# Fitting a nanobody to a DUF1573 protein

A phenylalanine sits on a strand of the target, a DUF1573 domain-containing protein from Labilibaculum, in a patch it shares with a methionine and two glutamates.

Target: MFCVWFFAEDYSVCPISTQVTQIKFDIMEIDMGQLEQGKPKTVSFQYKNIGEHPLLIQHVETSCGCTQPEWTKQPIKPGDSAEIKVSYDAKYSGRFFKTITVFCNTLNGMNELKIKGEVKLSVNNK

Starting nanobody: DVQLQESGGGLVQAGGSLRLSCAASGSVSSFLAMGWWRQAPGKEREFVARIYRDGKINLADSVKGRFTISIDSAENTLALQMNRLKPEDTAVYYCFAFRLRFYWGQGTQVTVSS

Numbering runs sequentially along each chain, without an antibody scheme. All structures and effects on binding come from computational prediction, not measurement. Each design modifies the reference, the best design so far. The first reference is the starting nanobody, which has no reliable pose on the target.

## R101V

Problem. Binder R101, in CDR3, has no established contacts. Should we worry that R101V wrecks binding?

Solution. No, predicted binding is about the same, so the reference stays. V101 rests against target S17, with no evident benefit.

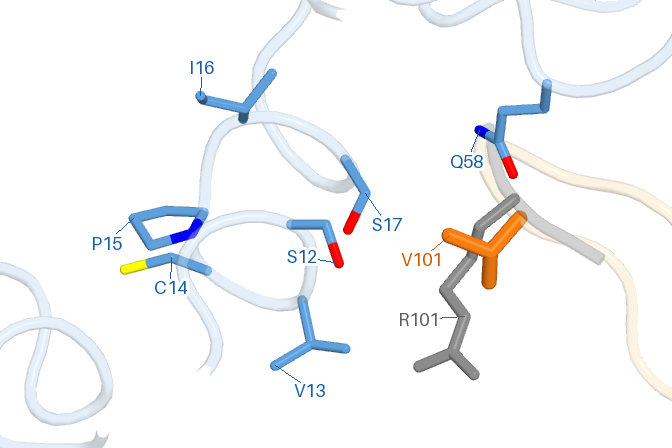
R101V near target P15, S17 and Q58, with the old side chain gray, the new one orange and target residues blue. These views use one predicted model apiece and draw its polar contacts as dashes; the text follows the consensus of the predictions, so the two can differ.

## F98I

Problem. Binder F98, also in CDR3, has no assignable partner. Does F98I raise binding?

Solution. It doesn't; it lowers predicted binding and is dropped. Neither version docks convincingly, so contacts cannot explain why.

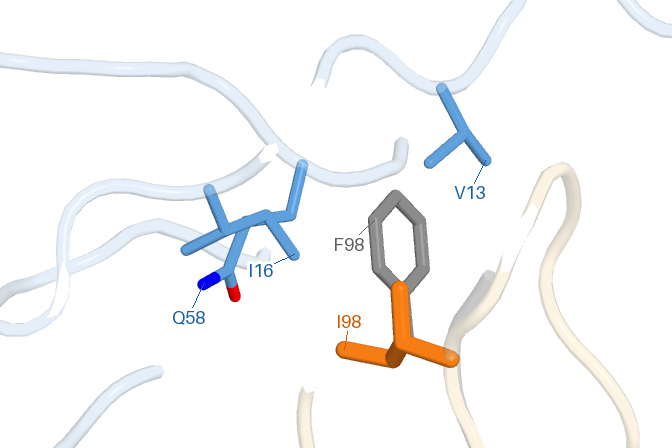
F98I near target V13, I16 and Q58, with the old binder laid onto the new pose.

## I57T/R101G

Problem. Binder I57, in CDR2, lacks known contacts, as does R101. If built, would I57T/R101G beat the reference?

Solution. Probably not; it is predicted to fall short and is set aside. Its placement remains uncertain, leaving the cause unknown.

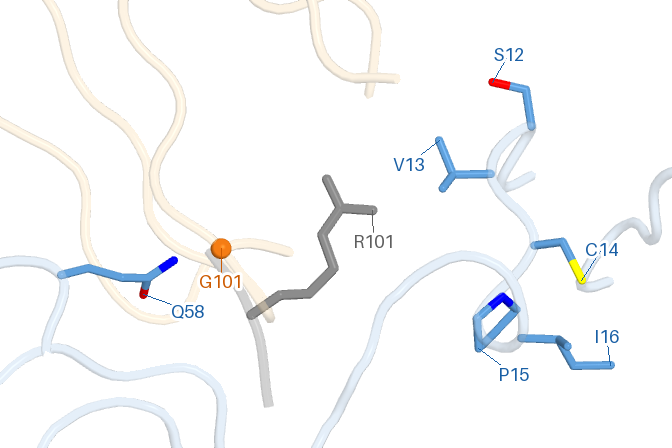
R101G near target V13, P15 and Q58.

## M34L/R101G

Problem. Neither binder M34, in CDR1, nor R101 has a defined partner. Does M34L/R101G gain or lose affinity?

Solution. It loses predicted affinity, again without an interpretable pose. The starting nanobody remains the reference.

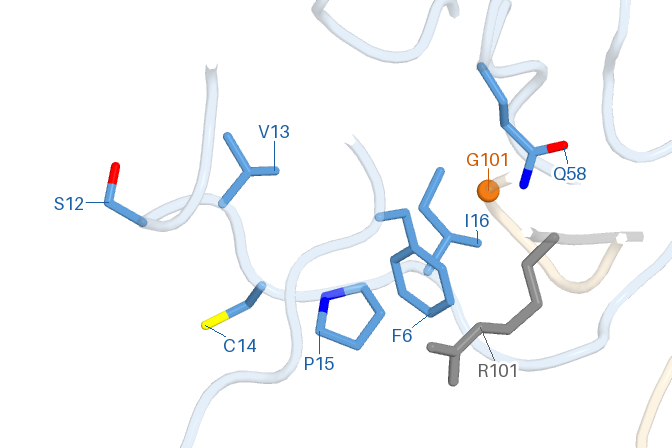
R101G near target F6, P15 and Q58.

## N58K/R99N

Problem. Binder N58 in CDR2 and R99 in CDR3 have no established contacts. Is N58K/R99N worth synthesizing for tighter binding?

Solution. Likely yes: predicted binding improves, and this becomes the reference. K58 forms a salt bridge with target E112, while N99 makes no consistent contact. The charge pair may help settle the pose, although neither replacement is tested alone.

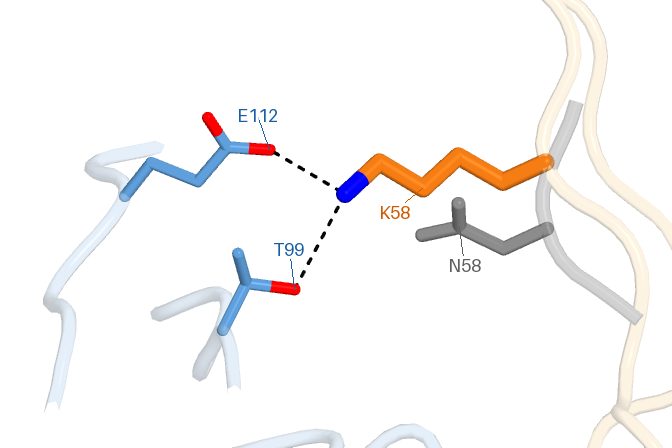
N58K near target T99 and E112.

## Y52N/R101G

Problem. Binder Y52, in CDR2, lies against target M110, and binder R101 against target S17. Is there reason to fear Y52N/R101G?

Solution. No, it is predicted to enhance binding, and both replacements carry forward. N52 still meets target M110, while G101 only grazes target S17 and Q58. Binder R50 gains packing against target E61, and binder F102 trades packing for a backbone hydrogen bond with target Q58. Shedding two bulky side chains may let the loops seat better.

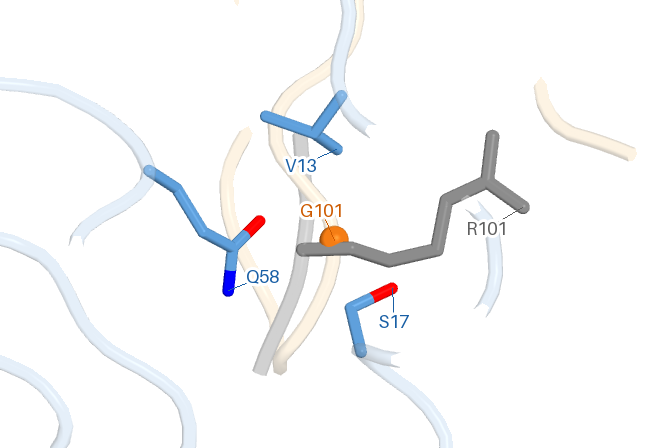
R101G near target V13, S17 and Q58.

## L32Y/L100T

Problem. Binder L32, in CDR1, brushes target L107 through M110. Binder L100, in CDR3, contacts target V20 and N105, with a backbone hydrogen bond to target Q58. Does L32Y/L100T raise binding?

Solution. It doesn't; predicted binding falls, and the reference stands. Y32 leans on target N108. T100 keeps the backbone bond and adds a hydrogen bond to the backbone of target S17, but loses leucine's packing. That nonpolar contact may be worth more than the new bond.

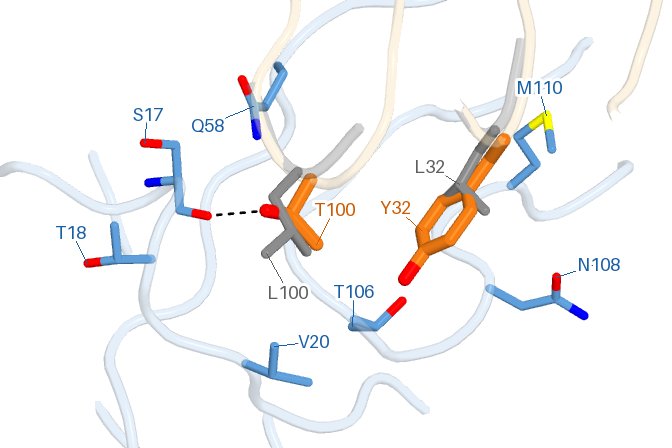
L32Y/L100T near target S17, V20, Q58 and N108.

## L32T/R50T

Problem. Binder L32 makes only glancing contact. Binder R50, in CDR2, lies against target E61 and F103, forms a salt bridge with that glutamate and hydrogen-bonds to target T101. Would L32T/R50T outperform the reference?

Solution. Probably not; it is predicted to fall far short and is discarded. No dependable pose remains. Threonine lacks arginine's reach and charge, a likely cause, though L32T may contribute.

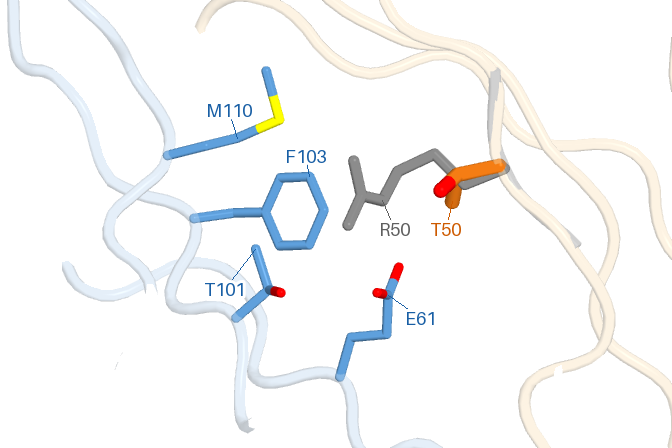
R50T near target E61, T101 and F103, with the variant laid onto the earlier pose.

## L32H/F98A

Problem. Binder L32 skims the target, while binder F98 nestles against target F103, G109 and M110. Does L32H/F98A gain or lose affinity?

Solution. It loses a great deal of predicted affinity and is not kept. The binder can no longer be placed reliably. Removing the ring plausibly leaves a hydrophobic gap, but the histidine's share is unknown.

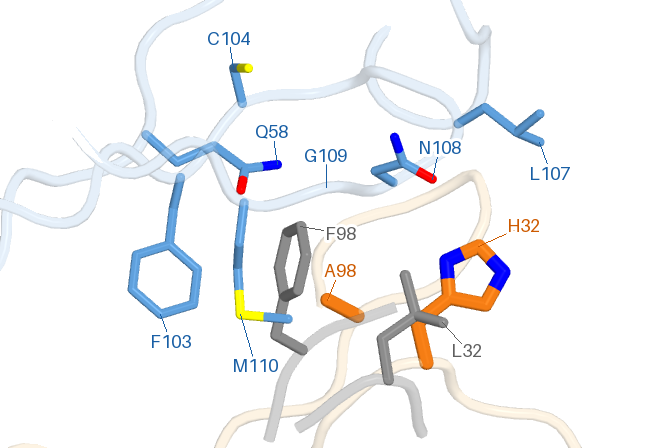
L32H/F98A near target F103, N108, G109 and M110.

## K58N/F98M

Problem. Binder K58 pairs with target E112, and binder F98 covers target F103, G109 and M110. Is K58N/F98M worth making?

Solution. No, it is expected to bind far worse, so the reference holds. N58 hydrogen-bonds to target E61, and the salt bridge is gone. M98 retains target F103 and G109 but loses M110, and binder F102 loses its backbone bond to target Q58. Both the missing charge pair and the reduced packing could matter.

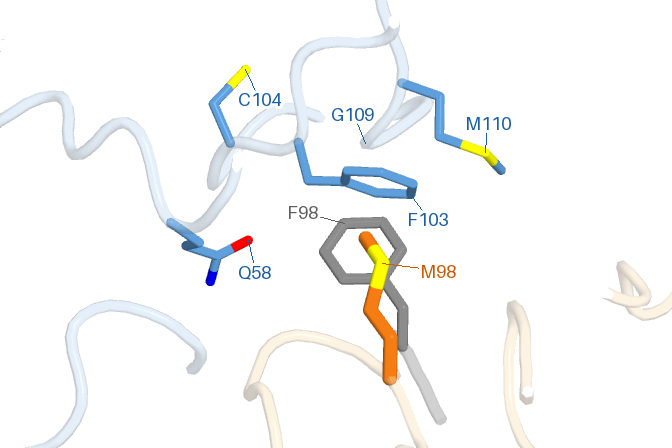
F98M near target F103, G109 and M110.

## K58H

Problem. Binder K58 forms the salt bridge with target E112. Should we worry that K58H spoils binding?

Solution. No, predicted binding improves greatly, making this the reference. H58 hydrogen-bonds to target E112, and binder framework residue D61 gains a hydrogen bond to target S63. Binder W37 and R50 lose packing against target E61, and binder F102 loses its backbone bond to target Q58. The gain belongs to this single replacement, perhaps because the shorter histidine keeps its partner while letting the framework seat better.

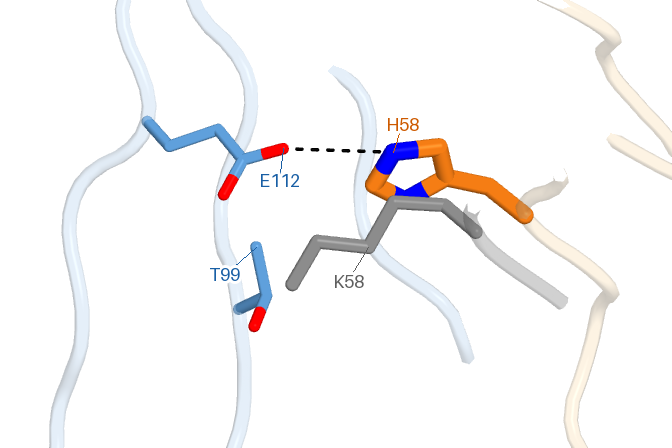
K58H near target T99 and E112.

## R50F/F102Y

Problem. Binder R50 engages target E61, T101 and F103. Binder F102, in CDR3, sits against target Q58, H59 and F103. Does R50F/F102Y raise binding?

Solution. It doesn't; predicted binding drops sharply, and the design is discarded. No credible pose survives. Phenylalanine cannot supply arginine's polar bonds, and tyrosine's hydroxyl may fit poorly, but these effects cannot be separated.

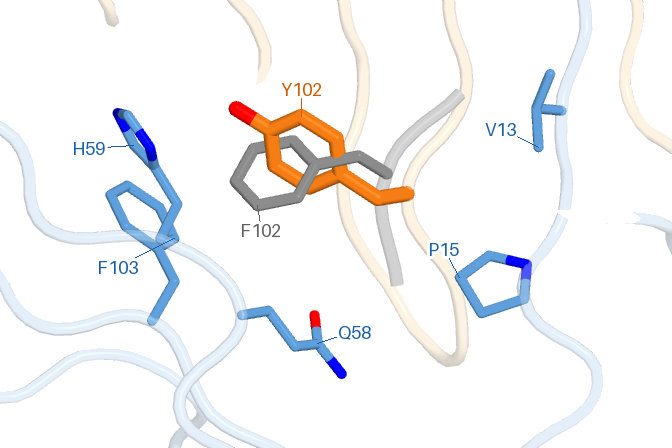
F102Y near target Q58, H59 and F103, with the variant laid onto the earlier pose.

## R50Y/G101M

Problem. Binder R50 bonds to target E61 and T101, while binder G101 grazes target P15 and Q58. If built, would R50Y/G101M beat the reference?

Solution. Probably not; predicted binding is far weaker, so the reference stays. Y50 still contacts target T101 and F103 but forms no salt bridge, and M101 hardly reaches the target. The pose shifts: binder F47 and H58 gain packing, but binder D61 loses its hydrogen bond to target S63 and binder F98 leaves target G109. The lost charge is a plausible cause, though methionine's bulk may contribute.

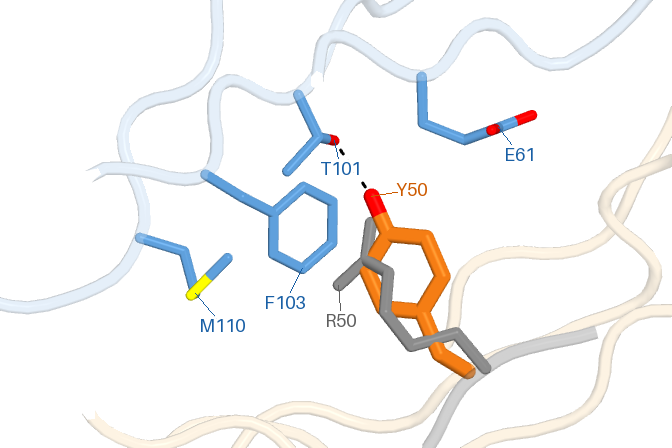
R50Y near target E61, T101 and F103.

## R50K/F102I

Problem. Binder R50 spans target E61, T101 and F103, and binder F102 covers target Q58, H59 and F103. Does R50K/F102I gain or lose affinity?

Solution. It loses heavily in predicted affinity and is dropped, with no trustworthy pose. Keeping one position positive and the other hydrophobic is not enough here, suggesting that arginine's forked tip, the aromatic ring or both matter.

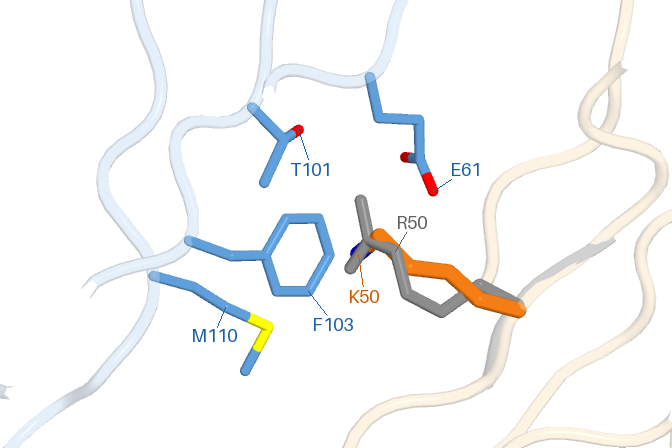
R50K near target E61, T101 and F103, with the variant laid onto the earlier pose.

## F102L

Problem. Binder F102 lays its ring against target Q58, H59 and F103. Is F102L worth synthesizing for tighter binding?

Solution. No, it is predicted to bind far worse and is not kept. L102 retains target H59 and makes a backbone hydrogen bond to target Q58, but loses target F103. Farther away, binder H58 loses its bond to target E112, and binder D61 loses contacts with target S63 and C64. The broad ring probably helps align the whole interface.

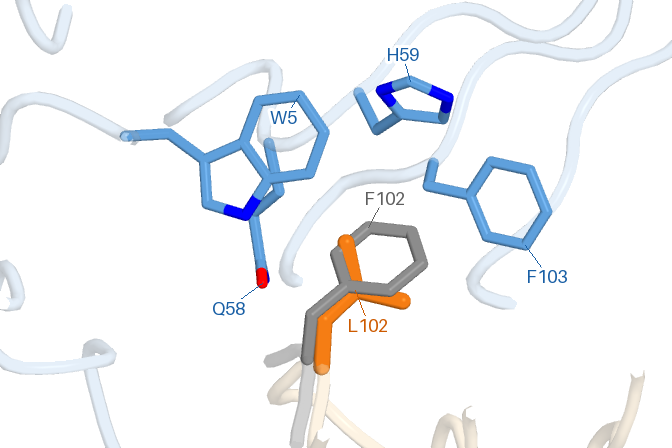
F102L near target Q58, H59 and F103.

## N52D/L100F

Problem. Binder N52 rests on target M110, and binder L100 on target V20. Is N52D/L100F cause for concern?

Solution. Yes, binding is predicted to worsen greatly, and the reference stands. D52 scarcely meets target M110, while F100 exchanges target V20 for L107 and makes a backbone bond to target Q58. The pose moves, breaking hydrogen bonds to target E112 and S63. The larger ring may displace CDR3, or the added negative charge may suit this glutamate-bearing surface poorly.

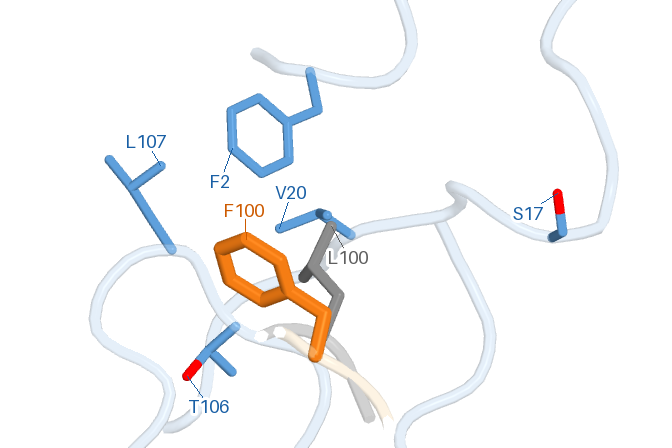
L100F near target V20, T106 and L107.

## What the target wants

The best design overall is Y52N/N58H/R99N/R101G, with a confidently modelled interface and far better predicted binding than the start.

Final nanobody: DVQLQESGGGLVQAGGSLRLSCAASGSVSSFLAMGWWRQAPGKEREFVARINRDGKIHLADSVKGRFTISIDSAENTLALQMNRLKPEDTAVYYCFAFNLGFYWGQGTQVTVSS

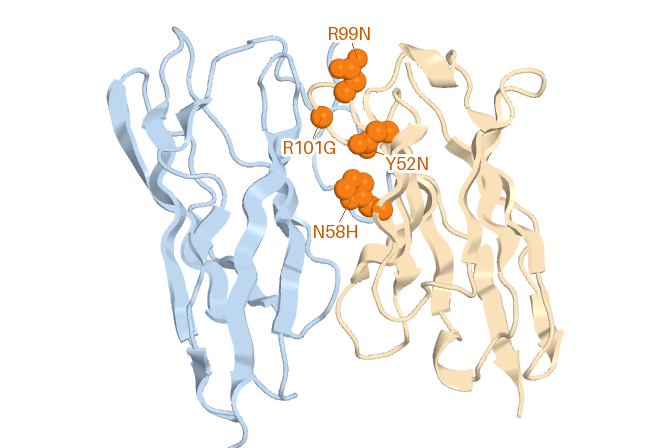
The final complex, with the target pale blue, the binder pale orange and side chains that differ from the start as orange spheres.

The predictions favor surrounding target F103 with binder R50, F98 and F102. Arginine at 50 also supplies a salt bridge to target E61 and a hydrogen bond to target T101. The case for phenylalanine at 102 rests on a single replacement, whereas R50 is only ever changed alongside another residue.

At target E112, the predictions prefer histidine to lysine at binder position 58, beside a salt bridge from binder K56. Compact binder residues A33 and N52 cover target M110, and binder L100 meets target V20. The framework contributes too: binder F47 lies against target E61, while binder D61 engages target S63 and C64 and pairs with target K98. Binder positions 33, 47, 56 and 61 are never varied, so their preferences remain open.

The predictions argue against replacing R50, removing the ring at 98 or 102, or moving away from leucine at 100, though most of that evidence comes from paired replacements. They favor side chains that preserve the fit of the whole interface over ones that merely add a local contact.